# Side-chain replacements in a minibinder against a Corynebacterium cupin

The binder covers a surface of strands and adjoining loops on its target, a Cupin 2 conserved barrel domain-containing protein from Corynebacterium. Every structure and binding outcome described here is computed rather than measured.

Target sequence: MRINEHEWELVEGLNLPYQEDENSTHAQSRQARAVPQVTKVAELEGATVVRLSFRAGDTMANHKAPRPILVLGQTGSVTFTIGDADAGEPVDEITLAPGKAVHVDEGKIHALHADAPAVVTLLILG

Starting minibinder, 82 residues: GKITKKEFFDILKEEASKWDEVENFPKNPPSYFKITLKSKKTGESLELFVNIFENFAAVNADLYKKGEDKPSTEKRLQYELQ

Modelled complex:
Amino acid sequence: MRINEHEWELVEGLNLPYQEDENSTHAQSRQARAVPQVTKVAELEGATVVRLSFRAGDTMANHKAPRPILVLGQTGSVTFTIGDADAGEPVDEITLAPGKAVHVDEGKIHALHADAPAVVTLLILG
Amino acid sequence: GKITKKEFFDILKEEASKWDEVENFPKNPPSYFKITLKSKKTGESLELFVNIFENFAAVNADLYKKGEDKPSTEKRLQYELQ
């Protein structure tokens, strides 16, 4: 395994906002203003660390993950919804902000929306 | 502009076809996965971390030179999906 030979790893950049930069050249269709920026920050034993950086109004529509996830507020506030109203399921709503996290089982429908700029950490467990 | 999921996967397959070795290209792709592409000639590898959501896909591409454990190039690509 070539990740590193140390027994620990520093993870940086967890709170960086949406970045408009040249590293996204092919994705100049930046007109997808309705979606947050998804950045892989680190691959760790037991978890993949992803930064989700929301501009005001960005939404990650209903989706599910093939693994359990833990989502932690980093800056600002994100509305986290759990459940699929279209399937007749109860829908719960949580505000994620610094100091709060939500664990979601694999396969459970969820969505995220930010009214103002915000950042969350997504840990894909396993 | 917007592309279909099929067009997005075709883009990934076309990129993969440019490399000598392809690791972990899923037959039934989940909402996230990693593909590793390797060049036998240069020893370089390209790691694609792919996230697929209902209305967009994100690809984080890290290029590693031979024998290095940190990427020399990091790119973030996002595609609107239909």

Each round modifies the baseline, meaning the best design so far. The first baseline is the starting design, which has no reliable placement on the target.

## Round 1: Y32D

Binder Y32, in strand 2, has no assignable contacts at this stage. Y32D is predicted to make the design bind the target worse, and it is discarded. The variant also lacks a reliable placement, so contacts cannot explain the result.

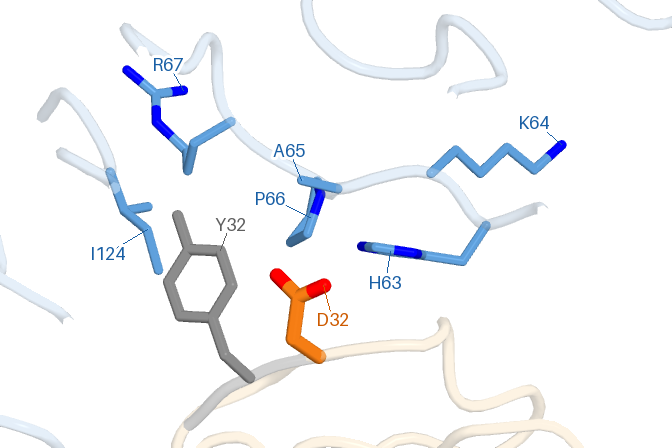
Y32D near target P66, R67 and I124, with the old side chain gray, the new one orange and target residues blue. Throughout, dashed lines are the polar contacts of just the one model drawn; a bond that most other predictions lack is treated as absent in the text.

## Round 2: N55D

Binder N55 lies in a loop, with no defined partners. The N55D variant is the stronger predicted binder and becomes the baseline. The complex now has a defined arrangement, with D55 grazing target V35 and A61. Those light contacts explain little, but the negative charge may suit nearby target R33.

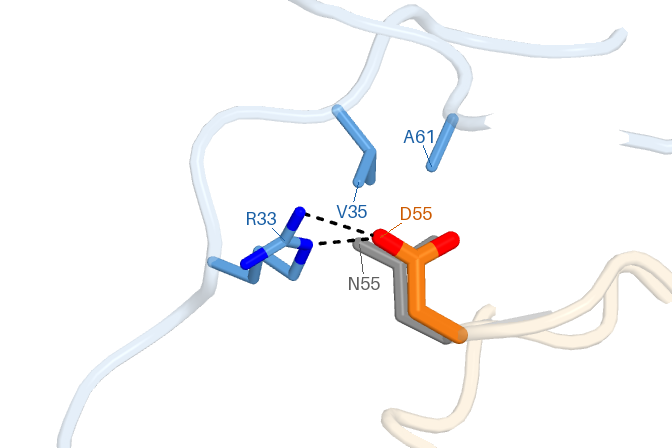
N55D with target R33, V35 and A61.

## Round 3: E47K and E54L

Binder E47, in strand 3, sits near the like-charged target E43, while loop residue E54 brushes target N62 and H63. With E47K and E54L, the binder is expected to bind far less tightly, and neither is kept. It loses its defined placement. Lysine should relieve repulsion, so suspicion falls on the leucine, but the two effects are not separated.

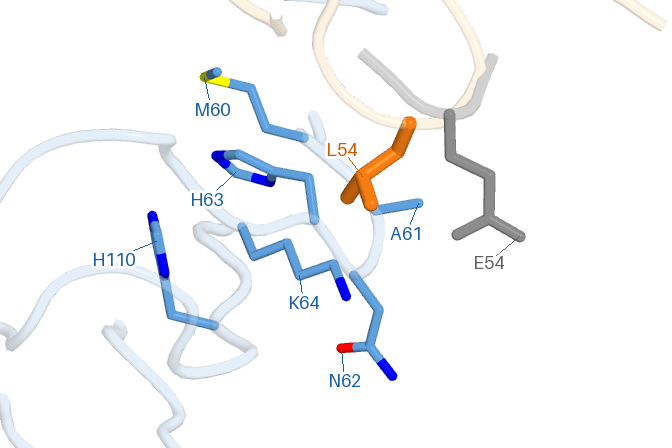
E54L, overlaid on the earlier design's pose, with target N62 and H63.

## Round 4: Y32W and E80D

Binder Y32 now hydrogen-bonds to target T48 and rests against T48 and I124. Binder E80, in strand 5, contacts target A32. Together, Y32W and E80D improve predicted binding, and both enter the baseline.

W32 lies against target P66, R67 and I124, and D80 forms a salt bridge with target R33. That arginine also gains a backbone hydrogen bond with binder D55, though it comes near the like-charged binder K2. The broader ring, the charge pairing or both may account for the gain.

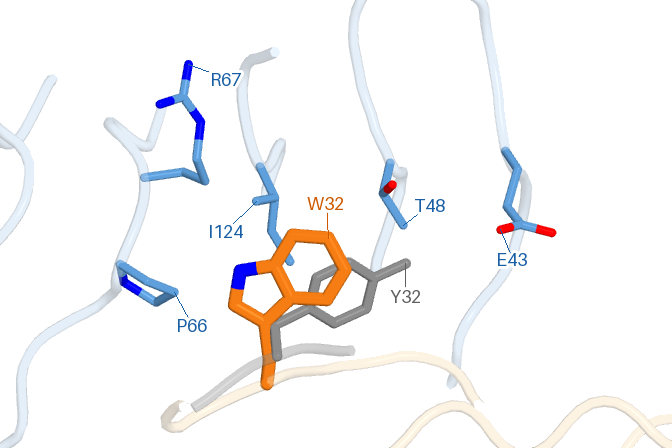
Y32W with target T48, P66, R67 and I124.

## Round 5: K34N and N60W

Binder K34, in strand 2, forms a salt bridge with target E43. Binder N60, in strand 4, hydrogen-bonds to the target backbone at V38 and K40 and lies against T39 and K40. The K34N/N60W variant is by far the weaker predicted binder and is dropped. No dependable complex emerges, possibly because the salt bridge is lost or because bulky tryptophan cannot reproduce the amide's hydrogen bonds.

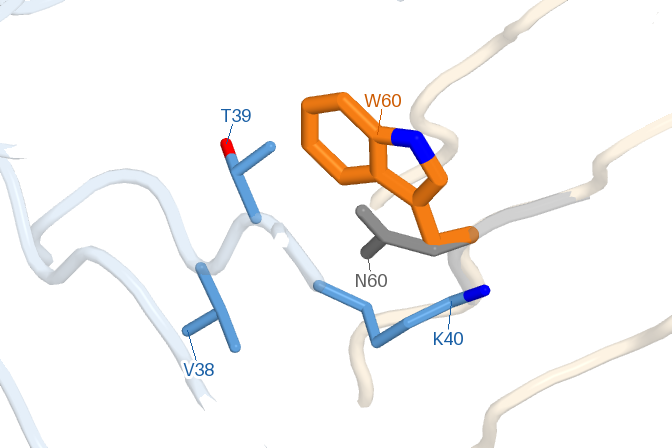
N60W, overlaid on the earlier design's pose, with target V38, T39 and K40.

## Round 6: G1Q and F56Y

The binder's terminal G1 skims target Q28 and S29, while F56, in strand 4, nestles against target V35, V38 and M60. With G1Q and F56Y, much weaker binding is expected, and the baseline stands.

Q1 gains a backbone hydrogen bond to target Q28, but Y56 retains only V35, and binder Q78 loses its hydrogen bonds to the target backbone at P36 and V38. The added hydroxyl plausibly fits this nonpolar patch poorly, although G1Q may contribute.

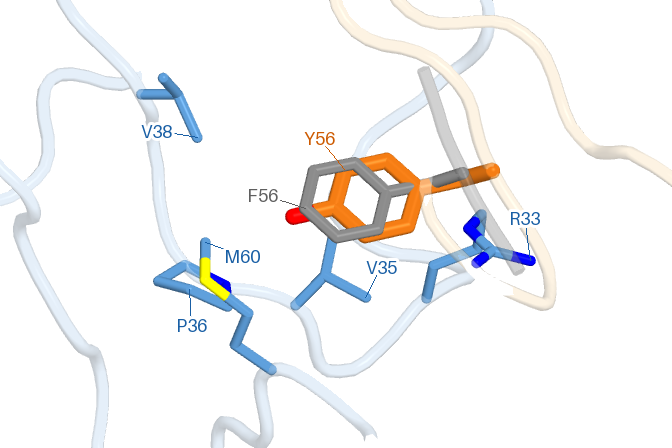
F56Y with target V35, V38 and M60.

## Round 7: E14K

Binder E14, in helix 1, has no persistent contact with the target. E14K is predicted to make the design bind better and is carried forward. K14 makes no lasting contact either. Binder D80 gains a hydrogen bond to the backbone of target R33, while binder D55 and D80 lose their salt bridges to it and binder R76 leaves target Q37. These changes do not clearly explain the gain.

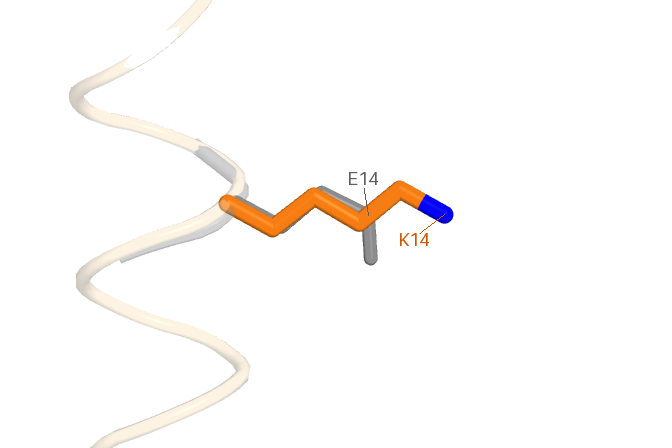
E14K, with no target residue close enough to be drawn.

## Round 8: E54I

Binder loop residue E54 only grazes target N62. The E54I variant is much the weaker predicted binder and is set aside. I54 makes the same light contact, but the binder shifts. Its R76 leaves target S24, its Q78 leaves target H26, and its D80 loses the hydrogen bond to target R33. The penalty appears to arise indirectly, along strand 5.

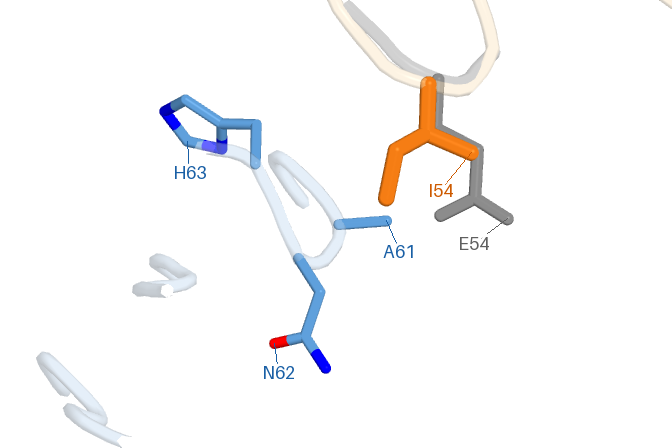
E54I with target A61, N62 and H63.

## Round 9: P29D, P30N and E54I

Binder loop prolines P29 and P30 make no lasting target contact, and E54 brushes target N62. With P29D, P30N and E54I, the binder is expected to bind more tightly, and all three join the baseline.

D29 has no regular partner, N30 skims target P66, and I54 skims target N62 and H63. Binder W32 gains target A65 and I69, and binder D55 recovers its salt bridge with target R33, although D80 loses its hydrogen bond there. Because E54I alone is unfavorable on the same baseline, one or both proline replacements make the difference, perhaps by letting the loop seat W32 more fully.

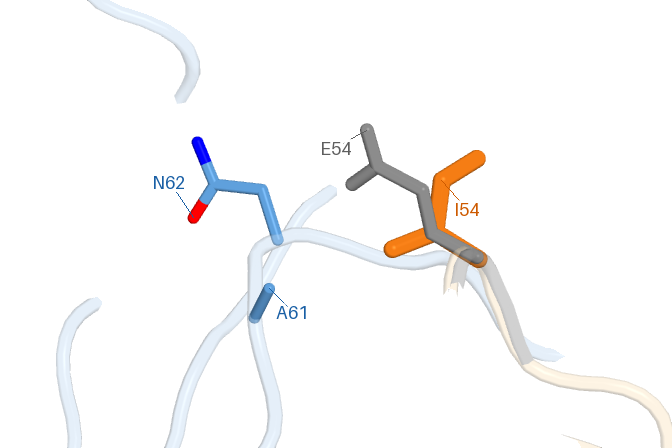
E54I with target A61 and N62.

## Round 10: I3Q and N60L

Binder loop residue I3 lightly touches target Q28, and N60 hydrogen-bonds to the target backbone at V38 and K40. I3Q and N60L make predicted binding far worse and are discarded. The variant cannot be placed reliably. Leucine resembles asparagine in size but lacks its hydrogen-bonding amide, a likely cause that is not isolated from I3Q.

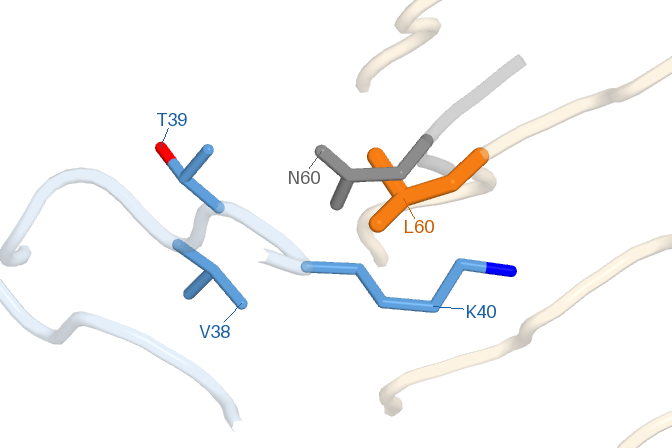
N60L with target V38, T39 and K40.

## Round 11: F56N and N60Y

In binder strand 4, F56 covers target V35, V38 and M60, while N60 bonds to the target backbone. The F56N/N60Y variant is predicted to be far weaker than the baseline, which is retained. It finds no settled position. Lost nonpolar contact at position 56 or crowding at position 60 could be responsible.

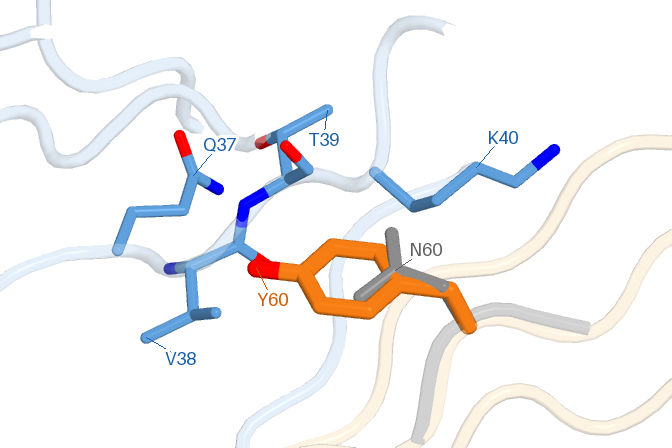
N60Y, overlaid on the earlier design's pose, with target V38, T39 and K40.

## Round 12: S31D, F56I and R76E

Binder loop residue S31 brushes target P66, and F56 occupies its nonpolar patch. Binder R76, in strand 5, forms a salt bridge with target D21, pairs backbones with N23 and T25, hydrogen-bonds to S24 and rests against S24 and T39.

With S31D, F56I and R76E, far looser binding is expected, and none is kept. The placement becomes uncertain. Charge reversal beside target D21 and loss of the aromatic ring are both plausible causes.

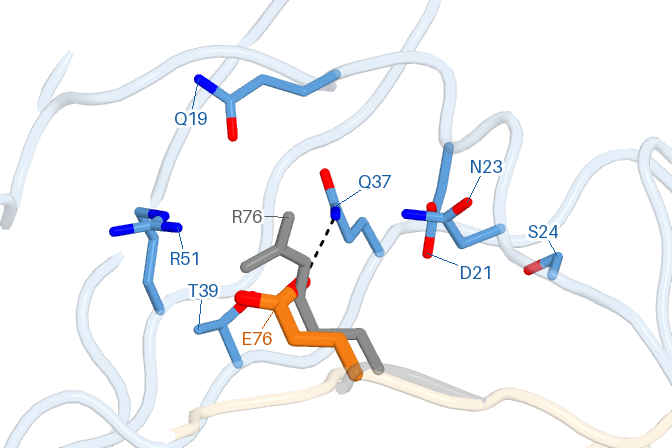
R76E with target D21, N23, S24 and T39.

## Round 13: D62Y

Binder D62, in strand 4, forms a salt bridge with target K40. D62Y worsens predicted binding and is not adopted. Y62 lies against K40 and hydrogen-bonds to its backbone, and binder K75 gains contact with target N23. These additions apparently do not compensate for the lost charge pair.

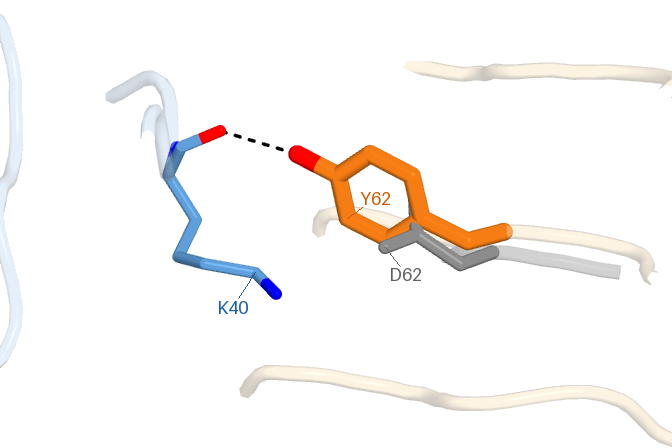
D62Y with target K40.

## Round 14: F56R

Binder F56 contacts the nonpolar target residues V35, V38 and M60. The F56R variant is a far weaker predicted binder, so phenylalanine stays. This replacement alone removes the defined placement, probably because a charged side chain is poorly accommodated among valines and methionine.

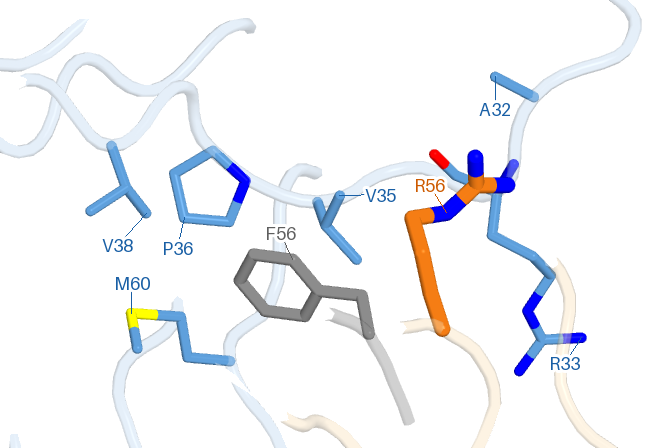
F56R with target R33, V35, V38 and M60.

## Round 15: Y79T

Binder Y79, in strand 5, rests on target A27 and Q28. With Y79T, the binder is expected to bind less tightly, and the baseline is unchanged. T79 only just reaches Q28. Binder F56 loses target M60, and binder R76 trades hydrogen bonds with target N23 and S24 for a bond to Q19 and contact with Q37. The larger tyrosine may help keep strand 5 aligned.

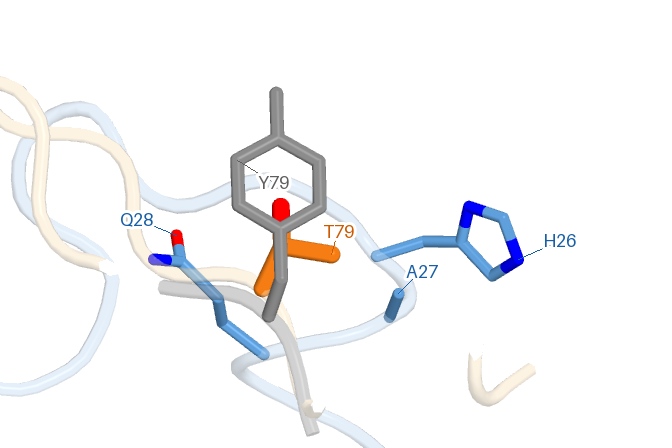
Y79T with target H26, A27 and Q28.

## Round 16: A58G

Binder A58, in strand 4, sits against target V38. A58G is predicted to make the design bind far worse and is discarded. No reliable arrangement remains. Glycine removes the methyl group and makes the backbone more flexible, so both the contact and the strand may suffer.

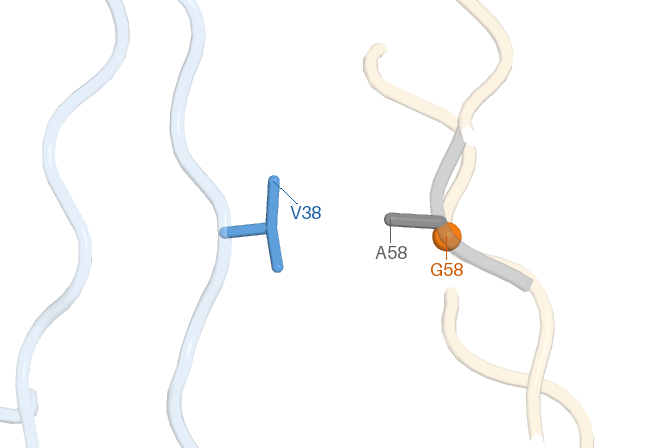
A58G with target V38.

## Round 17: R76D

Binder R76 pairs with target D21 and hydrogen-bonds along target N23, S24 and T25. The R76D variant is much weaker in predicted binding and is dropped. D76 hydrogen-bonds to target T39 but lies near the like-charged E22. Binder Q78 loses its backbone pairing with target T25, and binder D80 leaves target R33. An acid facing this acidic stretch probably loosens strand 5.

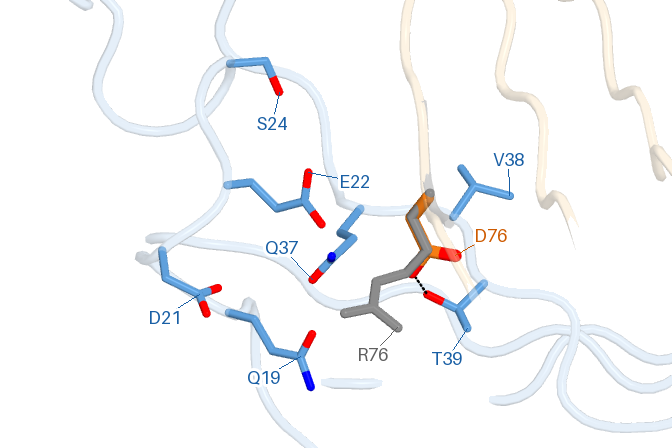
R76D with target D21, E22, S24 and T39.

## Round 18: K34Q and K75S

Binder K34 forms a salt bridge with target E43, while K75, in strand 5, grazes target E22 and N23. With K34Q and K75S, the binder is expected to bind far less tightly, and the baseline stands. The variant has no dependable placement. Each replacement removes a positive charge near a target glutamate, so either may contribute.

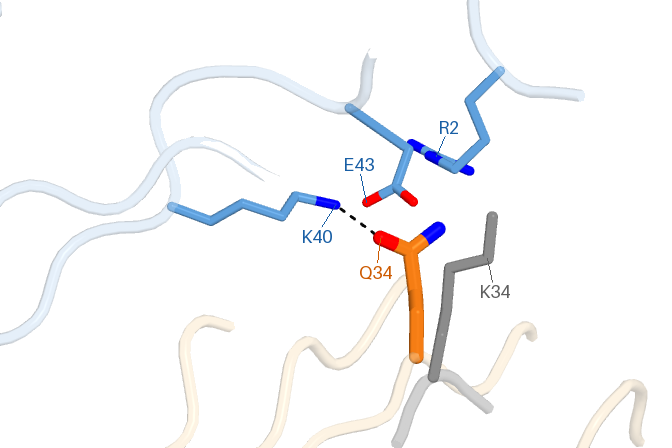
K34Q with target R2, K40 and E43.

## The best design: E14K, P29D, P30N, Y32W, E54I, N55D and E80D

Final sequence: GKITKKEFFDILKKEASKWDEVENFPKNDNSWFKITLKSKKTGESLELFVNIFIDFAAVNADLYKKGEDKPSTEKRLQYDLQ

The design from round 9 is the best overall. Its predicted binding is far better than that of the starting design, and its interface is modelled with confidence.

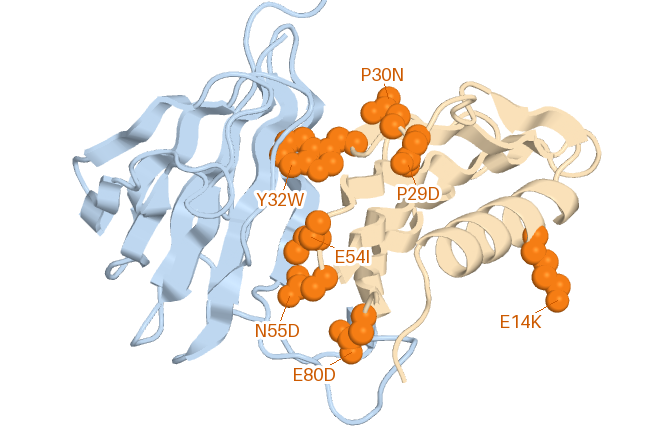
The final complex, with the target pale blue, the binder pale orange and side chains that differ from the start as orange spheres.

## What the target wants from a binder

The predictions favor an interface carried largely by binder strands 4 and 5. In strand 4, nonpolar F56 and A58 cover the patch formed by target V35, V38 and M60, while the N60 amide bonds to the target backbone. Every variant lacking N60 fares far worse, although each carries another replacement. In strand 5, R76 and Q78 pair backbones with target N23, T25 and A27, and the large ring of Y79 appears to support them.

Around this core, the predictions favor complementary charges: binder R76 opposite target D21, binder D62 opposite target K40 and binder D55 beside target R33. Binder K34 opposite target E43 fits the pattern but is never tested alone. A large aromatic at binder position 32 appears to suit the target surface of A65, P66, I69, L122 and I124.

The predictions disfavor acids at binder positions 32 and 76, polar or charged groups at 56, glycine at 58, and leucine or aromatics at 60. Isoleucine at 54 is best avoided unless accompanied by the loop replacements at 29 and 30.